Biochemist: The target is a DUF892 family protein from Penicillium: MSPSDLIELETWVEIYKEECLSFKASLETQAGILRNTSEGVNRIKDVRKELISLSHQAERIKEAAFEMVDETPDSVYVRNATPEWLSSRFGDPQLEQVCISMEYSLDRLAFELRADPSMDLMVAGHLEQMTDNIEMDFL

The starting minibinder is: RRRRRRRRKMSEEDRAYIKDLLQRFVNGDPDAIDEAFEYLKENGFSFSDFYSVFREVVDKYEENDLPPDTLKNLSSFFDKFLEYRRLRRQ

Predicted complex (target, then binder):
Amino acid sequence: MSPSDLIELETWVEIYKEECLSFKASLETQAGILRNTSEGVNRIKDVRKELISLSHQAERIKEAAFEMVDETPDSVYVRNATPEWLSSRFGDPQLEQVCISMEYSLDRLAFELRADPSMDLMVAGHLEQMTDNIEMDFL
Amino acid sequence: RRRRRRRRKMSEEDRAYIKDLLQRFVNGDPDAIDEAFEYLKENGFSFSDFYSVFREVVDKYEENDLPPDTLKNLSSFFDKFLEYRRLRRQ
């Protein structure tokens, strides 16, 4: 294993963590907006747009975590060169399924808010649960 | 080295066919989703490309009222596709 391989892996890990932190912060912001009852319909439209954007971001996190497995050698280096929790998440089917579930949930939540704006507090609760999951499982 | 096989890319014709099936499913044809999943399987398309076609179907609907059956079918797609993906990974 070369030093440049280590640098590439470390760069990838930093990008992955930055995406997760950005995703978490955005979820928190949208949940907060939904719990603020002022501005009614305009608030809902803006949140819906952001939920779709977050759905695409969940897809990018999945690709960053799991497409890298397709590009990275299936070798002891990958498992030995990364922190144990991150190494156990590379290509973990359960964690990939969580990313997919978040992507689809965000699209579904955006759709549900469109169909029934009174679901705002239920949607906020789901977003808050996702931030907890990101903190515990991805970070 | 662990490497996945490359997914076959969807042509515009493939996308149009899948879109028609998904629209039929949303409009109440329950067999159309199974046909769409079979087409996905037979052709080896990526799940992401397939899902992107579903997003196009959803985007066609305006902010106006959706018929209740259409809303139910759109919502049920998520459960069906998640289950399909899980079974394909087994």

Structural biologist: All structures and effects described here are computed predictions, not measurements.

Biochemist: Does E62K weaken binding?

Structural biologist: Yes, the predicted loss is large. The binder's Glu62, in helix 3, hydrogen-bonds through its backbone to the target's Arg114. With lysine, no reliable pose emerges. A positive charge may be unwelcome near the target's Arg48 and Arg114.

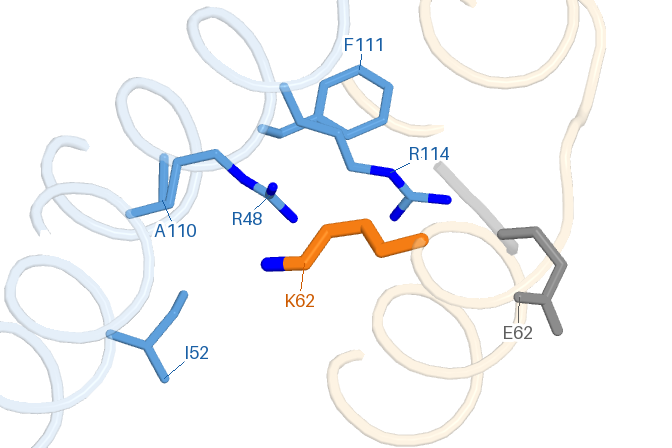
E62K overlaid on the earlier pose near Arg48 and Arg114, with the old side chain gray, the new one orange and target residues blue. These views use one predicted model apiece and draw its polar contacts as dashes; a bond that most other predictions lack is treated as absent in the text.

Biochemist: Does E63D+D79L at least match the template, our best design so far?

Structural biologist: No, it is predicted to fall far short, with no dependable pose. The binder's Glu63 and Asp79 form salt bridges with the target's Arg48 and Arg108, respectively. Shortening one and uncharging the other could break both, but their effects can't be separated.

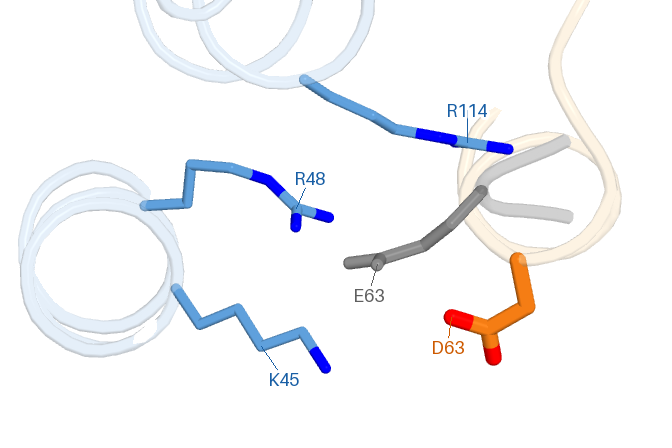
E63D overlaid on the earlier pose, near the target's Lys45, Arg48 and Arg114.

Biochemist: Is R85M harmful or helpful?

Structural biologist: Helpful, the prediction says, so it enters the template. In helix 4, methionine gives up arginine's hydrogen bond to the target's Tyr104 but still rests against that ring and Ile100, a surface that plausibly prefers an uncharged partner. The pose also shifts: the binder's Phe47 and Ser48 gain backbone hydrogen bonds with the target's Glu96, while its Phe81 and Leu82 leave Tyr104.

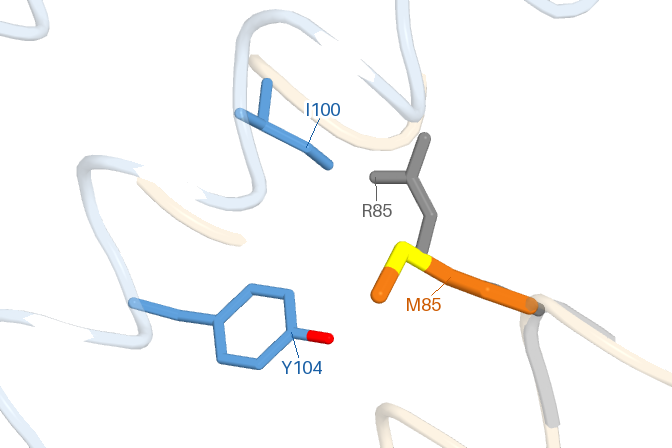
R85M by the target's Ile100 and Tyr104, with the old binder overlaid on the new pose.

Biochemist: Does binding go down after F78Y?

Structural biologist: Yes, predicted binding drops, so phenylalanine stays. Both rings, in helix 4, lie against the target's Tyr104, Asp107, Arg108 and Phe111, and the mutant adds a backbone hydrogen bond to Tyr104. These contacts don't explain the loss; perhaps the hydroxyl is costly to bury.

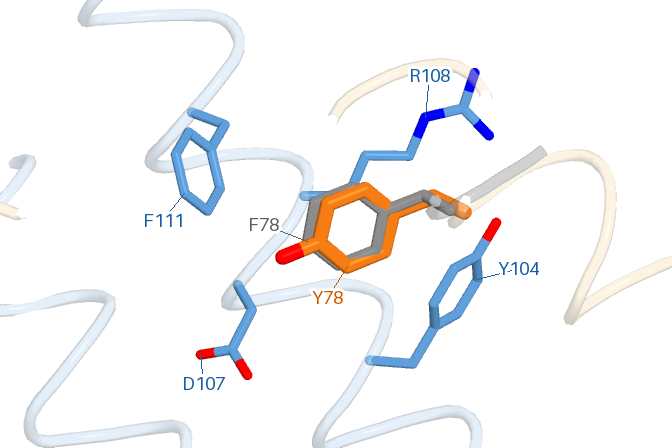
F78Y among the target's Tyr104, Asp107, Arg108 and Phe111.

Biochemist: Does S48Y make a weaker binder?

Structural biologist: Yes, far weaker in the model. The binder's Ser48, in helix 3, hydrogen-bonds to the target's Lys62 and Glu96. Tyrosine yields no convincing pose, probably because its ring is too bulky there.

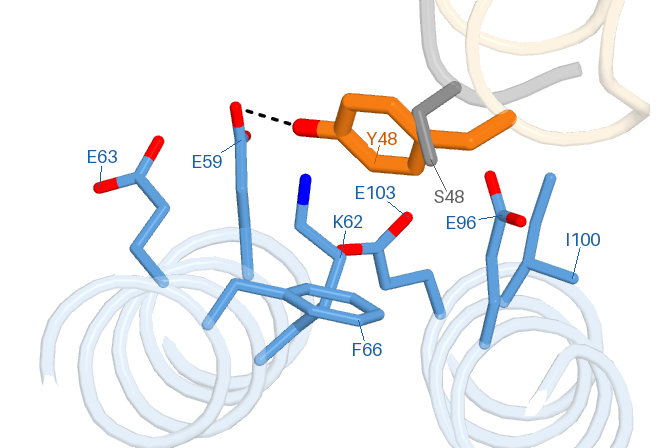
S48Y near the target's Lys62, Phe66 and Glu96.

Biochemist: Is R4Q at least as good as the template?

Structural biologist: Yes, a predicted match, though ties leave the template unchanged. Neither side chain, in the binder's N-terminal loop, holds a steady contact with the target.

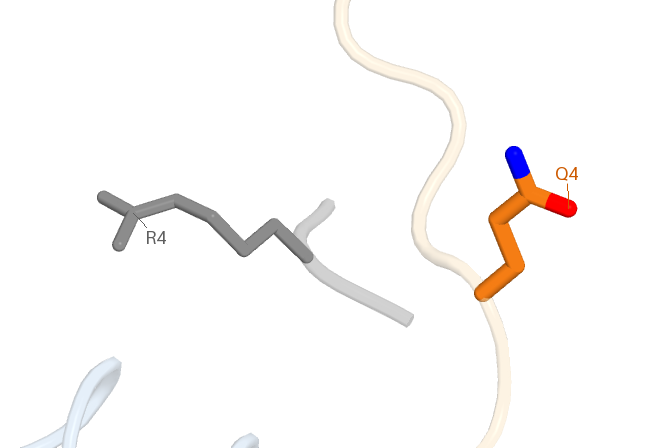
R4Q, with the old binder overlaid on the new pose and no target residue close enough to draw.

Biochemist: Does E62M+L71I hurt or help?

Structural biologist: It is predicted to help, and both mutations are kept. The binder's Glu62, by now salt-bridged to the target's Arg48, becomes a methionine nestled against the target's Phe111 and Arg114. Ile71, in binder helix 4, retains leucine's contact with Phe111 but not with the target's Ala115. Elsewhere, the binder's Asp65 and Ser75 gain polar bonds to the target's Arg114 and Arg108, respectively. Added nonpolar packing may explain the gain, but neither mutation is tested alone.

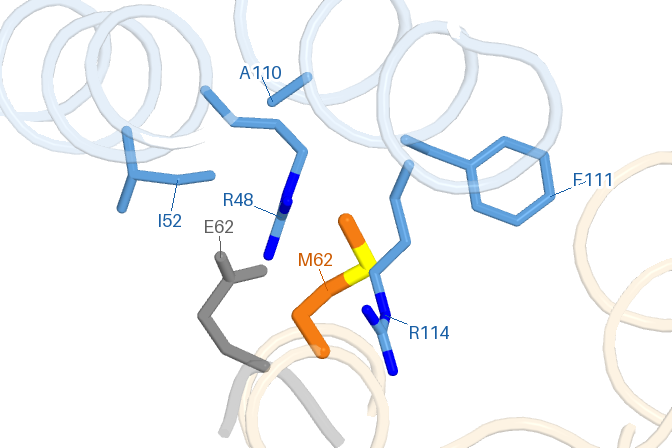
E62M near the target's Arg48, Phe111 and Arg114.

Biochemist: Does F81Y lower binding?

Structural biologist: Yes, the computed drop is steep, so it is rejected. The binder's Phe81, in helix 4, touches the target's Ile100 and Tyr104; tyrosine keeps only Tyr104. The binder's Ser48 and Ser75 also lose hydrogen bonds. The hydroxyl may suit this nonpolar patch poorly.

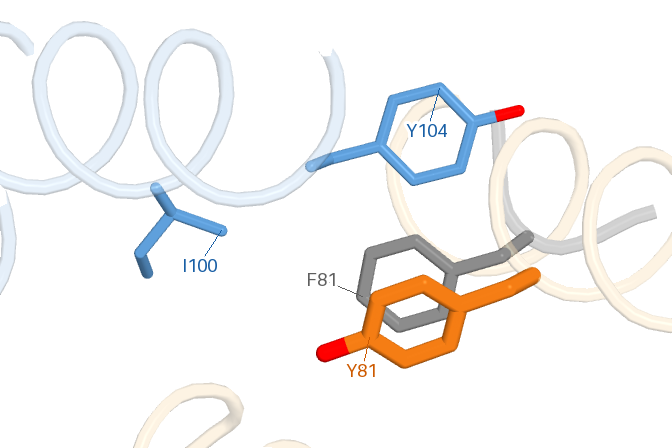
F81Y beside the target's Ile100 and Tyr104.

Biochemist: Does L66M weaken the interaction?

Structural biologist: No, it is predicted to strengthen it, giving a new template. In the loop between binder helices 3 and 4, leucine leans on the target's Arg114, while methionine also reaches Phe111. That flexible reach seems to outweigh losing the polar bonds recently gained by the binder's Asp65 and Ser75.

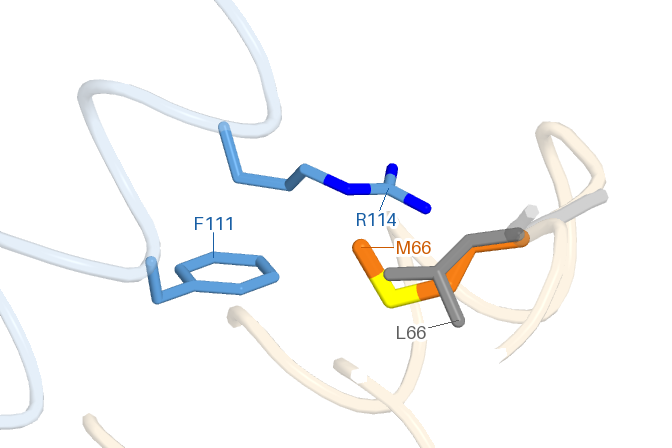
L66M beside the target's Phe111 and Arg114.

Biochemist: Does F37W measure up to the template?

Structural biologist: Yes, it ties in the prediction and isn't adopted. Neither ring, in binder helix 2, steadily touches the target. At the target's Glu96, the binder's Arg88 gains a salt bridge and its Phe47 loses contact.

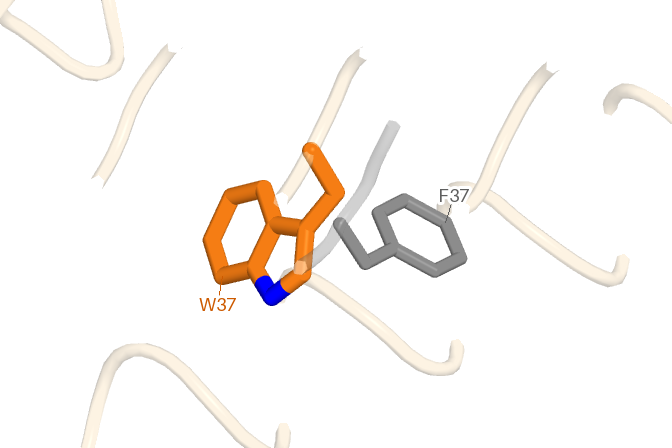
F37W, with no target residue close enough to draw.

Biochemist: Is D59E harmful or helpful?

Structural biologist: Neither, going by the model, so aspartate stays. In binder helix 3, Asp59 only grazes the target's His56. The longer glutamate hydrogen-bonds to it and meets the target's Ile52, but nears the like-charged Asp107, which may cancel the benefit.

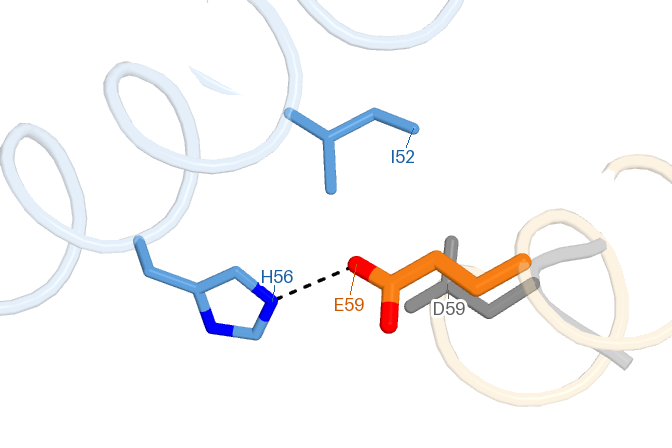
D59E near the target's Ile52 and His56.

Biochemist: Does binding fall with F47Q?

Structural biologist: No, predicted binding stays level, and the template stands. In helix 3, the binder's Phe47 sits against the target's Glu96 and Ile100. Glutamine loses Ile100 but adds a backbone hydrogen bond with Glu96, apparently an even trade.

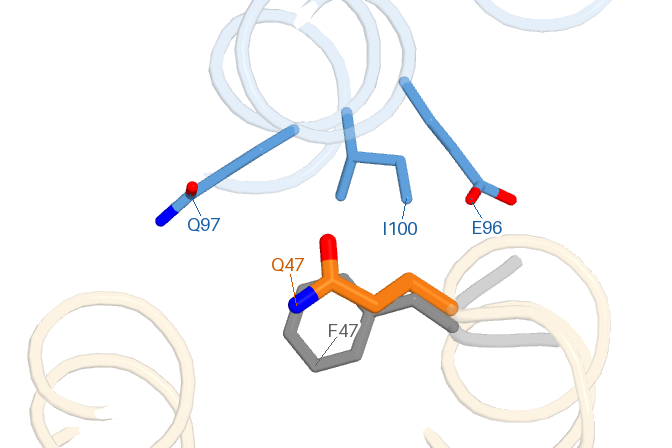
F47Q near the target's Glu96, Gln97 and Ile100.

Biochemist: Is R6L a weaker binder?

Structural biologist: No, binding is expected to be unchanged, and it isn't kept. The binder's Arg6, in the N-terminal loop, merely brushes the target's Asp70, so little is lost when leucine makes no lasting contact.

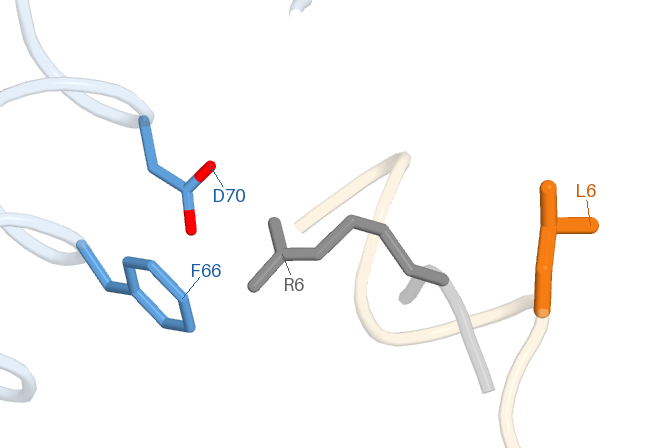
R6L near the target's Phe66 and Asp70.

Biochemist: Does S48D+D65W equal the template or better it?

Structural biologist: No, it is predicted to be far worse. The binder's Asp48 forms a salt bridge with the target's Lys62, but loses serine's hydrogen bonds to the target's Glu96 and approaches the target's negative Glu63. At binder loop position 65, both side chains just skim the target's Arg114. That makes S48D the likelier cause, though it isn't isolated.

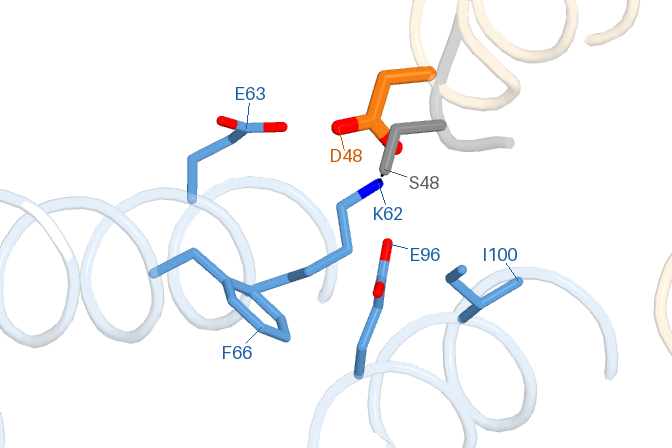
S48D near the target's Lys62, Glu63 and Glu96.

Biochemist: Does R5K+F47Q help or harm?

Structural biologist: Neither, the model suggests, so neither is retained. Binder loop position 5 has no steady target contact either way. The binder's Gln47 again trades ring packing for a backbone hydrogen bond with the target's Glu96, which also gains a salt bridge from the binder's Arg7.

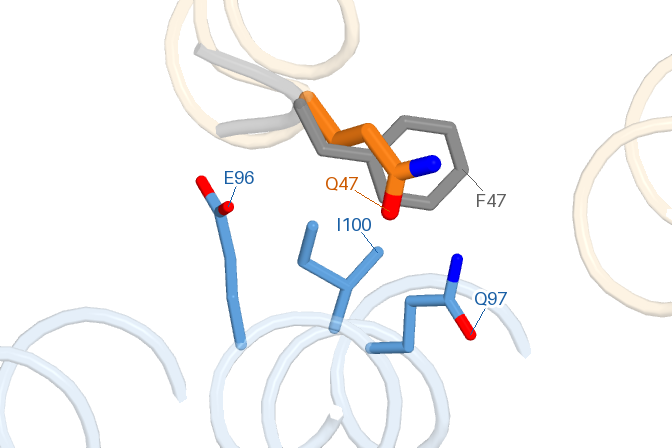
F47Q beside the target's Glu96, Gln97 and Ile100.

Biochemist: Does binding decline after R1K+T70I?

Structural biologist: No, it holds steady in the prediction, and the template stays. The binder's Arg1 forms a salt bridge with the target's Glu71, whereas lysine only brushes the target's Asp74. Binder position 70, in helix 4, makes no steady contact either way. That terminal salt bridge seems dispensable.

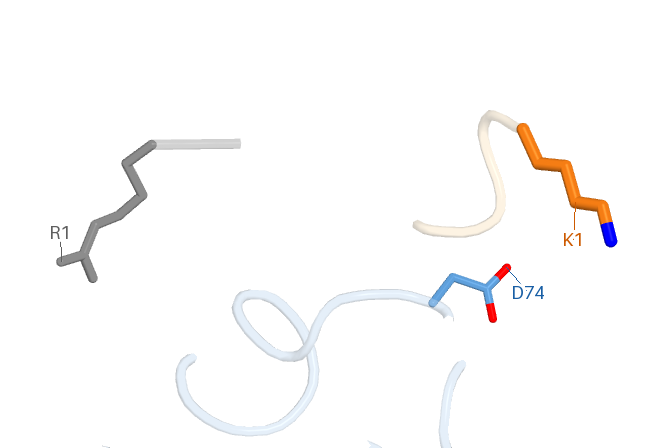
R1K near the target's Asp74, with the old binder overlaid on the new pose.

Biochemist: Which design is best overall?

Structural biologist: The one carrying R85M+E62M+L66M+L71I, predicted to bind far better than the start, with a confidently modelled interface: RRRRRRRRKMSEEDRAYIKDLLQRFVNGDPDAIDEAFEYLKENGFSFSDFYSVFREVVDKYMENDMPPDTIKNLSSFFDKFLEYMRLRRQ

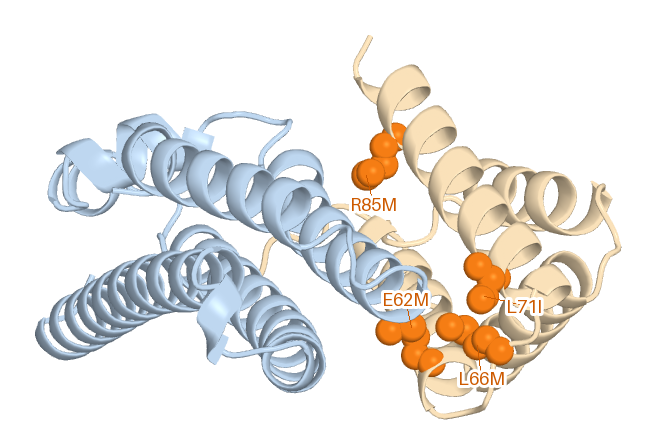
The final complex, with the target pale blue, the binder pale orange and the changed side chains as orange spheres.

Biochemist: What does this target want from a binder?

Structural biologist: The predictions favor nonpolar side chains over two patches. Around the target's Ile100 and Tyr104, they favor the binder's Phe81 and Met85. Around the target's Phe111 and Arg114, they favor Met66 and probably Met62. The binder's Phe78 spans both patches.

They also favor the small, neutral Ser48 facing the target's Lys62 and Glu96. Other polar contacts persist without being tested individually: the binder's Tyr51 with the target's Asp107, the binder's Arg55 with the target's Glu59, Glu103 and Asp107, and the binder's Asp79 with the target's Arg108.

They argue against tyrosine at binder position 78 or 81, lysine at 62, and bulk or probably negative charge at 48. The mutations tried in the binder's N-terminal loop and at 37, 47, 59 and 70 make little predicted difference.